# Designing a minibinder against a crAss001_48 related protein

The target was a crAss001_48 related protein from Paraburkholderia phosphatilytica, or possibly one domain of it.

Target sequence: MMSDYQARVIEEFEELSDRLVKLQAFITSSPVHAALPDDERTRLAAQCAAMTTYAYVLLERIKAFGGLAA

Starting minibinder: DKKGKESEQDRLIEAIERFIEIIDSQIKNFEEQIHDFIKKPEKEGNISKKEAKREIEIFRALLRALKEQEADAYEYLFYLQKEKKEEEEEKQ

This is the structural model for those sequences.
């Protein structure tokens, strides 16, 4: 059984994951990224890790809402 | 509607699988960056020995967090897959 706001958390996790896919593709495949200064590439890697941690926290909330309460 | 609960669980499982793939790709990228910094600490620029060491420490901390997050995500994925399998066996 899932409340409206549990559904919003899952939706946010999915949306953030989609944004992560795009950022990761830019980091791994884009010649624009390859041409950036070293410090900007470091900041983008850190941004990617920060977004991943946010998604991870959303997943922890999902785990607390559904998997343990069932 | 019989698809409601299973559809949402299946969506969550698929989302977690994508998340794990993203983390695994990031882990490989960070391991490569750390390896490159260790081999070439004064590569290509005005980066001092101190600045290179600090960047390596930052990357190692991020890498450690990513590995822990991946392990936790795998544990939850395994739990959900096991629960789904048990529910399917009860319906047979």
């Amino acid at each position: 059984m899932m409340s409206d706001y549990q559904a919003r958390v899952i939706e946010e996790f999915e949306e953030l994951s989609d944004r992560l896919v795009k950022l990761q593709a830019f980091i791994t495949s884009s010649p624009v990224h390859a041409a950036l200064p070293d410090d900007e590439r470091t900041r983008l890697a850190a941004q990617c890790a920060a977004m991943t941690t946010y998604a991870y926290v959303l997943l922890e909330r999902i785990k607390a809402f559904g998997g343990l309460a069932a | 509607d019989k698809k409601g609960k299973e559809s949402e669980q299946d969506r969550l499982i698929e989302a977690i699988e994508r998340f794990i793939e993203i983390i695994d790709s990031q882990i490989k990228n960070f391991e490569e960056q750390i390896h490159d910094f260790i081999k070439k600490p004064e590569k290509e620029g005005n980066i001092s020995k101190k600045e290179a060491k600090r960047e390596i420490e930052i990357f190692r901390a991020l890498l450690r967090a990513l590995k822990e997050q991946e392990a936790d995500a795998y544990e939850y994925l395994f739990y959900l897959q096991k629960e789904k399998k048990e529910e399917e066996e009860e319906k047979q």

All structures and outcomes here are computed predictions, and none has been tested in the lab.

## Position 19 and contacts along both binder helices

The first design combined F19K and D72N. F19, on the binder's first helix, lay against the target's F13, T52, A55, Y56 and L59. D72, on the second helix, hydrogen-bonded to target Y56 and sat near the like-charged E60. The pair scored below the starting design, which remained the baseline. The complex could not be modelled reliably, so there were no new contacts to read. Burying a charged lysine in a mostly nonpolar patch was a plausible cause, though D72N may have contributed.

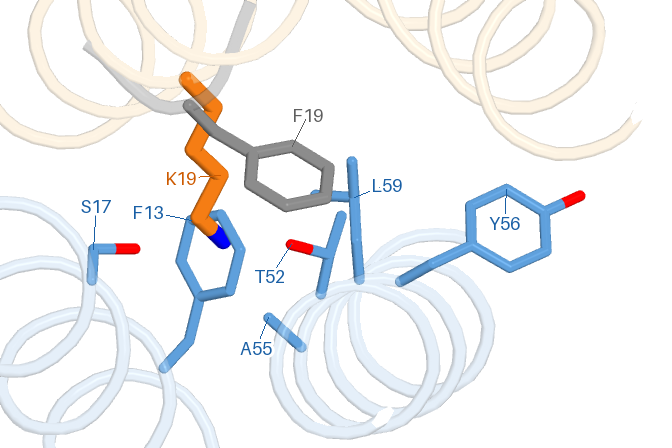
F19K laid onto the earlier design's pose near target F13, T52, Y56 and L59, with the old side chain gray, the new one orange and target residues blue. In every panel, a dashed line is a polar contact in that particular model; the text follows the consensus of the predictions, so the two can differ.

Next came R18K with Y76E. Binder R18 formed a salt bridge with target D18, while Y76 rested on target L59 and K63. The predicted effect was negative. K18 kept the salt bridge and added contact with target V21, but E76 reached only K63. Losing the aromatic ring's cover over L59 seemed the likelier cost.

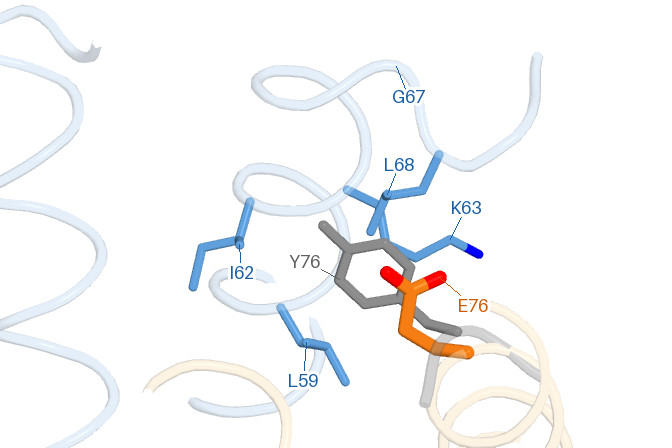
Y76E beside target L59, I62 and K63.

F19I put a smaller, branched side chain against the target patch around F13 and Y56. It came with Y79F, at a binder position with no consistent target contact. This design ranked lower than the baseline, and its placement on the target was uncertain. Isoleucine is also hydrophobic, so the patch may have needed the reach of a ring as well.

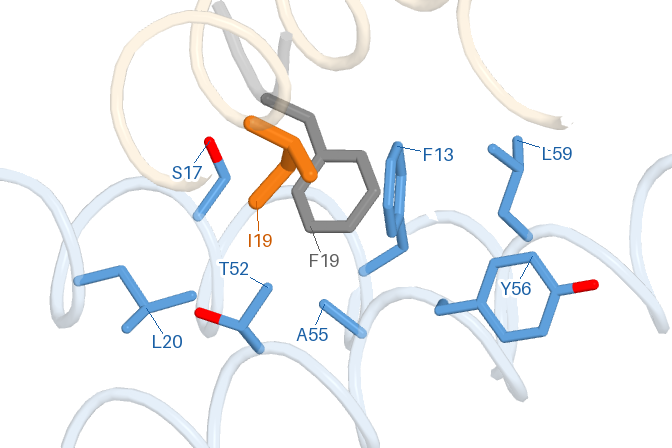
F19I among target F13, S17, T52, A55 and Y56.

Further along the first helix, Q26M and F30P were made together. Q26 touched target C48 and hydrogen-bonded to T52, and F30 covered target A45 and A49. The combination was predicted to be harmful and gave no dependable binding geometry. Methionine cannot replace glutamine's hydrogen bonding, and proline tends to break helices, so either could have been responsible.

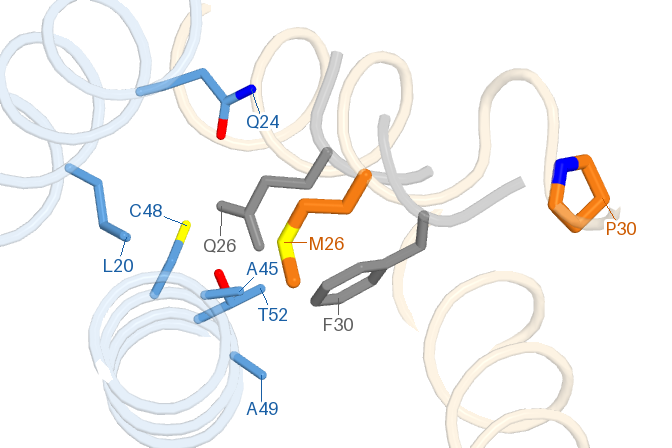
Q26M and F30P facing target A45, C48, A49 and T52.

I16V shortened a binder side chain that touched target L59, while F19D replaced the neighbouring ring, which shared that contact, with a carboxylate. The design scored far below the baseline, with no trustworthy model of the complex. Stripping water from an aspartate is costly, which probably made it a poor match for this nonpolar surface.

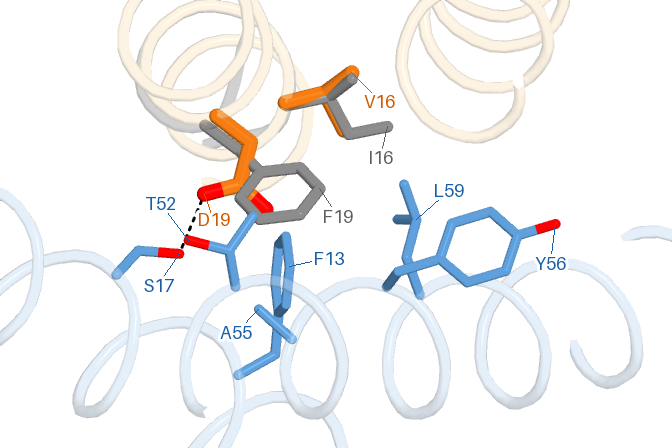
F19D and I16V near target F13, A55, Y56 and L59.

F19G removed the side chain spanning target F13 to L59 altogether, and Y79E added a charge at a position without steady target contact. The predicted effect was strongly negative. Again the binder found no well-defined placement. Glycine would be expected both to leave a cavity and to loosen the helix.

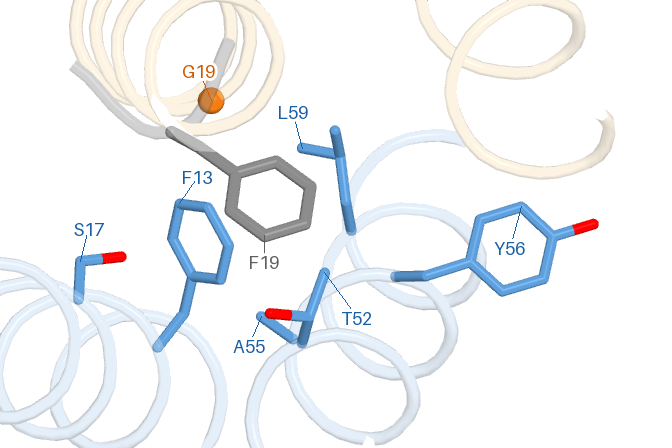
F19G opposite target F13, T52, A55, Y56 and L59.

## The surface around target F13 and T52

A15L and I23M changed the binder one helical turn to either side of F19. A15 touched target F13, and I23 touched target T52. This design ranked far higher and became the baseline. L15 reached both F13 and E14, while M23 stayed on T52. Binder R18 gained a hydrogen bond to the backbone of target E14, and the backbone of binder I22 gained one to target Q24. Leucine may have filled spare room and flexible methionine may have let the helix settle, but their effects were not separated.

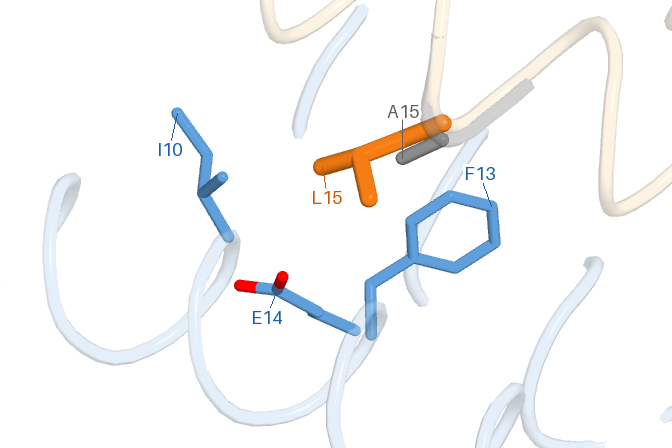
A15L next to target I10, F13 and E14.

The following design reversed one of those substitutions with L15A, shrinking the side chain on target F13 and E14, and revisited F19I at the adjoining patch. It scored below the new baseline. A15 still touched both partners, but I19 contacted target F13, S17 and A55 and missed T52, Y56 and L59. Binder R18 also lost its bonds to target E14 and D18. The pattern supported the idea that isoleucine could not span the patch, although L15A shared the blame.

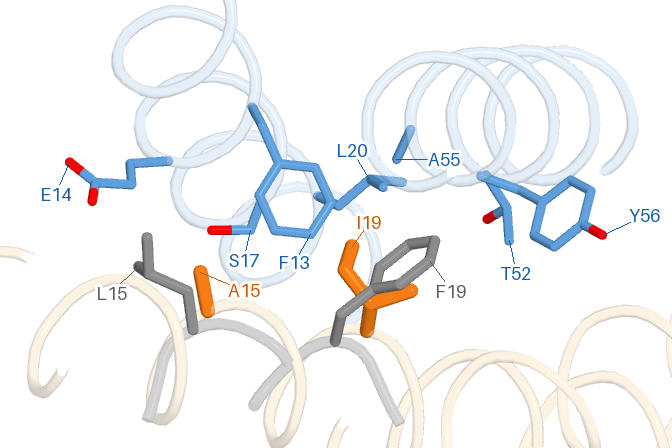
F19I and L15A with target F13, E14, S17 and A55.

M23R introduced a charge where the binder met target T52, and Y76G removed the ring lying across target L59, K63 and L68. Together they were predicted to be very harmful, and no reliable complex emerged. A partly buried arginine and a lost aromatic contact were both credible explanations.

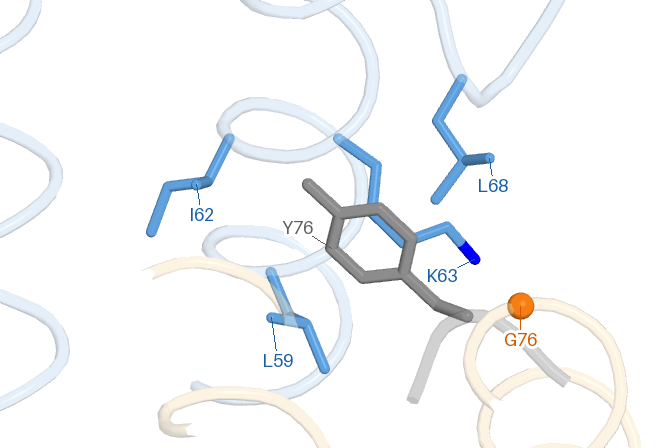
Y76G near target L59, K63 and L68.

F19Y added a hydroxyl to the ring facing target T52 and Y56. Its companion, Q33L, replaced a binder residue that only grazed target R41 and A45. The design ranked lower. Y19 kept the ring's partners and hydrogen-bonded to the backbone of T52 and Y56, while L33 just brushed A45. Elsewhere, binder I22 lost its bond to target Q24, and binder F59 left target A45. The hydroxyl may have nudged the binder out of position, but the contacts gave no clear answer.

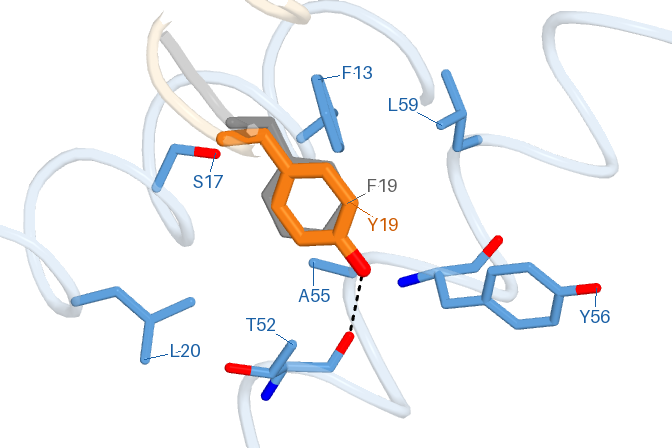
F19Y against target F13, T52, A55, Y56 and L59.

## Binder positions 26, 29 and 69

N29H altered a binder residue at the fringe of target I27 and T28. It was paired with Q69F, where glutamine hydrogen-bonded to target T53 and leaned on Y56. The substitutions were predicted to be harmless but no help, and the baseline stayed. H29 settled against I27, and F69 touched T53 and Y56. Added surface contact may have offset the lost hydrogen bond.

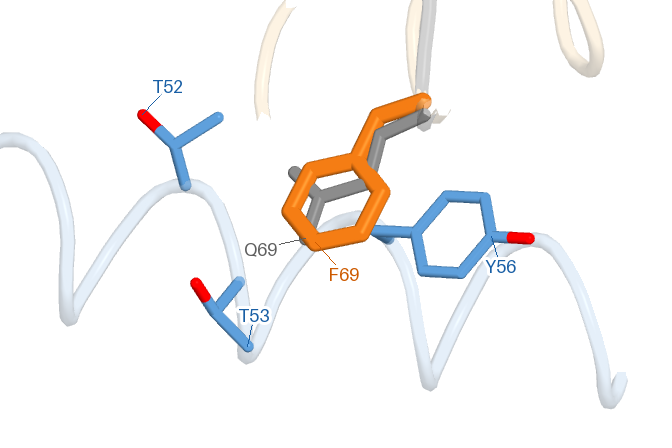
Q69F beside target T52, T53 and Y56.

Q26Y and D72V each replaced a hydrogen-bonding binder residue: Q26 bonded to target T52 beside C48, and D72 to target Y56 near E60. The result scored below the baseline. Y26 kept C48 but turned toward target L20 and Q24, bonding to their backbone. V72 still touched Y56 but could not hydrogen-bond to it. Losing the original bonds may have outweighed both the new contacts and the removal of a like charge near E60.

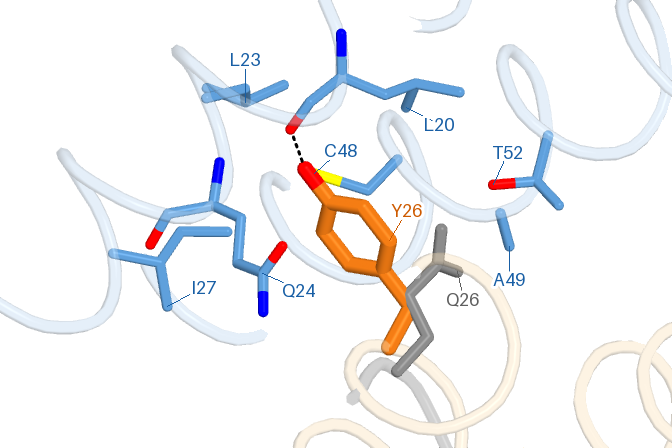
Q26Y among target L20, Q24, C48 and T52.

Q26E placed a similarly shaped acid at the contact with target C48 and T52, and N29M lengthened the side chain skimming target I27 and T28. The predicted effect was positive, and both were carried forward. E26 held on to C48 and the T52 hydrogen bond, and added a bond to the backbone of target A49. M29 made fuller contact with I27 and T28. Preserving the polar link while covering nearby nonpolar surface probably helped, though neither substitution was tested alone.

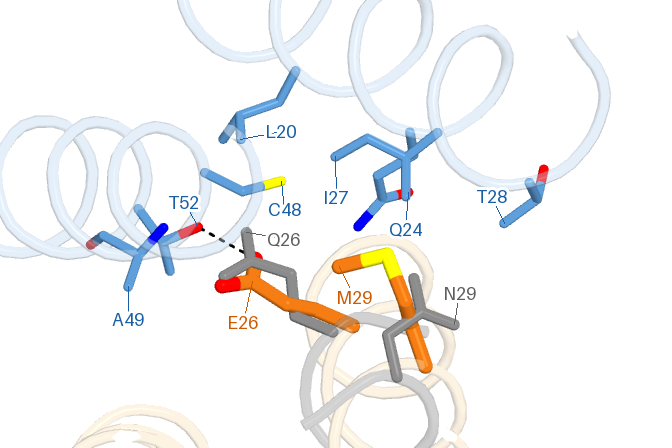
Q26E and N29M with target I27, T28, C48, A49 and T52.

## The acidic edge at target E14 and D18

R11H and R18K replaced the binder arginines that formed salt bridges with target E14 and D18, respectively. The design ranked level with the baseline and was not kept. H11 hydrogen-bonded to E14, and K18 kept the D18 bridge while losing arginine's bond to the E14 backbone. Lysine thus seemed adequate, which pointed further toward Y76E as the earlier problem.

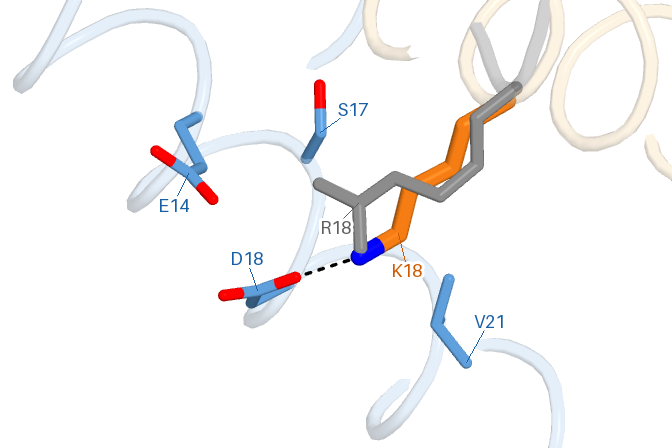
R18K near target E14, S17, D18 and V21.

R11H, at the bridge to target E14, was then paired with S25N, at a binder position only lightly touching target Q24. The predicted effect was neutral, leaving the baseline unchanged. This time H11 made only glancing contact with E14, and N25 was just as loose against Q24. The E14 salt bridge apparently contributed little, perhaps because water competes well for exposed charges.

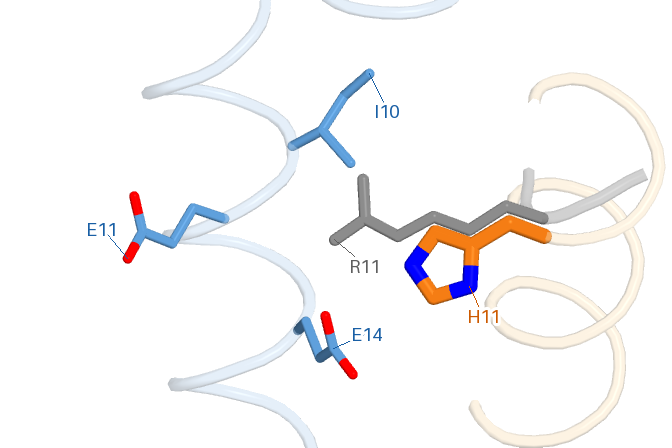
R11H beside target I10, E11 and E14.

## The patch at target A46 and A49

On the binder's second helix, L62Y enlarged a side chain that touched target A49, and E87V changed one with no lasting target contact. This design scored above the baseline and replaced it. Y62 covered both A46 and A49, and binder F37 gained contact with target T42, while V87 still had no steady partner. Small alanines leave room for a flat ring, making tyrosine the likelier source of the gain, although an indirect effect of E87V remained possible.

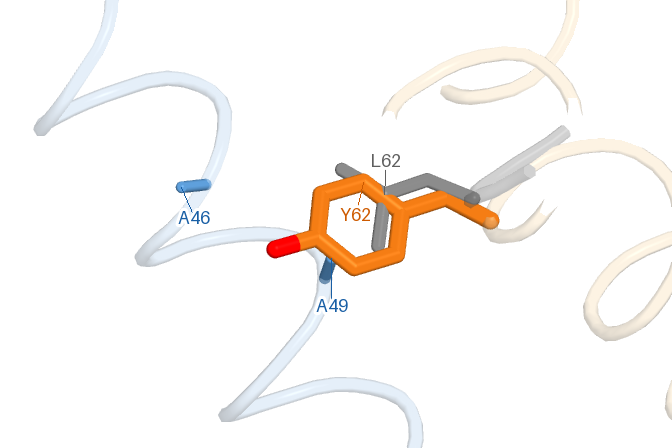
L62Y over target A46 and A49.

## The whole interface

That design was the best overall. It carried A15L, I23M, Q26E, N29M, L62Y and E87V, ranked far higher than the start, and had a confidently predicted interface.

Final minibinder: DKKGKESEQDRLIELIERFIEIMDSEIKMFEEQIHDFIKKPEKEGNISKKEAKREIEIFRAYLRALKEQEADAYEYLFYLQKEKKEVEEEKQ

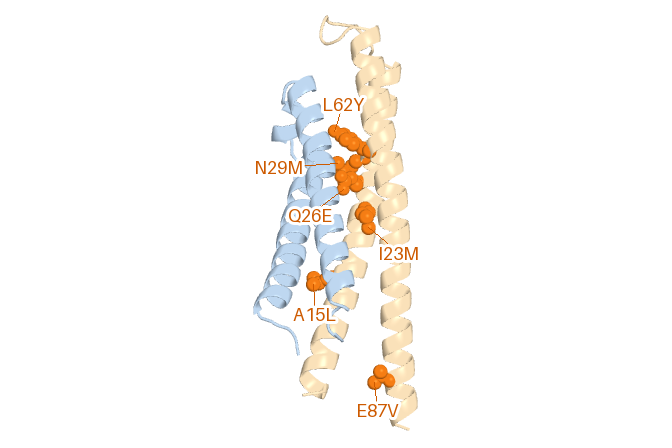
The final complex, with the target pale blue, the binder pale orange and side chains that differ from the start as orange spheres.

The predictions favored phenylalanine at binder position 19, spanning target F13, T52, A55, Y56 and L59. Every design that replaced it ranked lower, even with tyrosine, though each carried a second substitution. Around it they favored hydrophobic side chains: L15 on target F13, M23 on T52, and M29 on I27 and T28. Aromatic rings suited the flanks, with binder F30 and Y62 over the target's alanines and Y76 across L59 and K63.

Among polar contacts, the favored designs kept a hydrogen bond from binder position 26 to target T52, one from D72 to target Y56, and a positive charge at position 18 facing target D18. Binder positions 11, 25 and 69 appeared more forgiving. The predictions argued against charge at binder positions 19 and 23, against giving up the ring at 76, and against glycine or proline where the helices meet the target.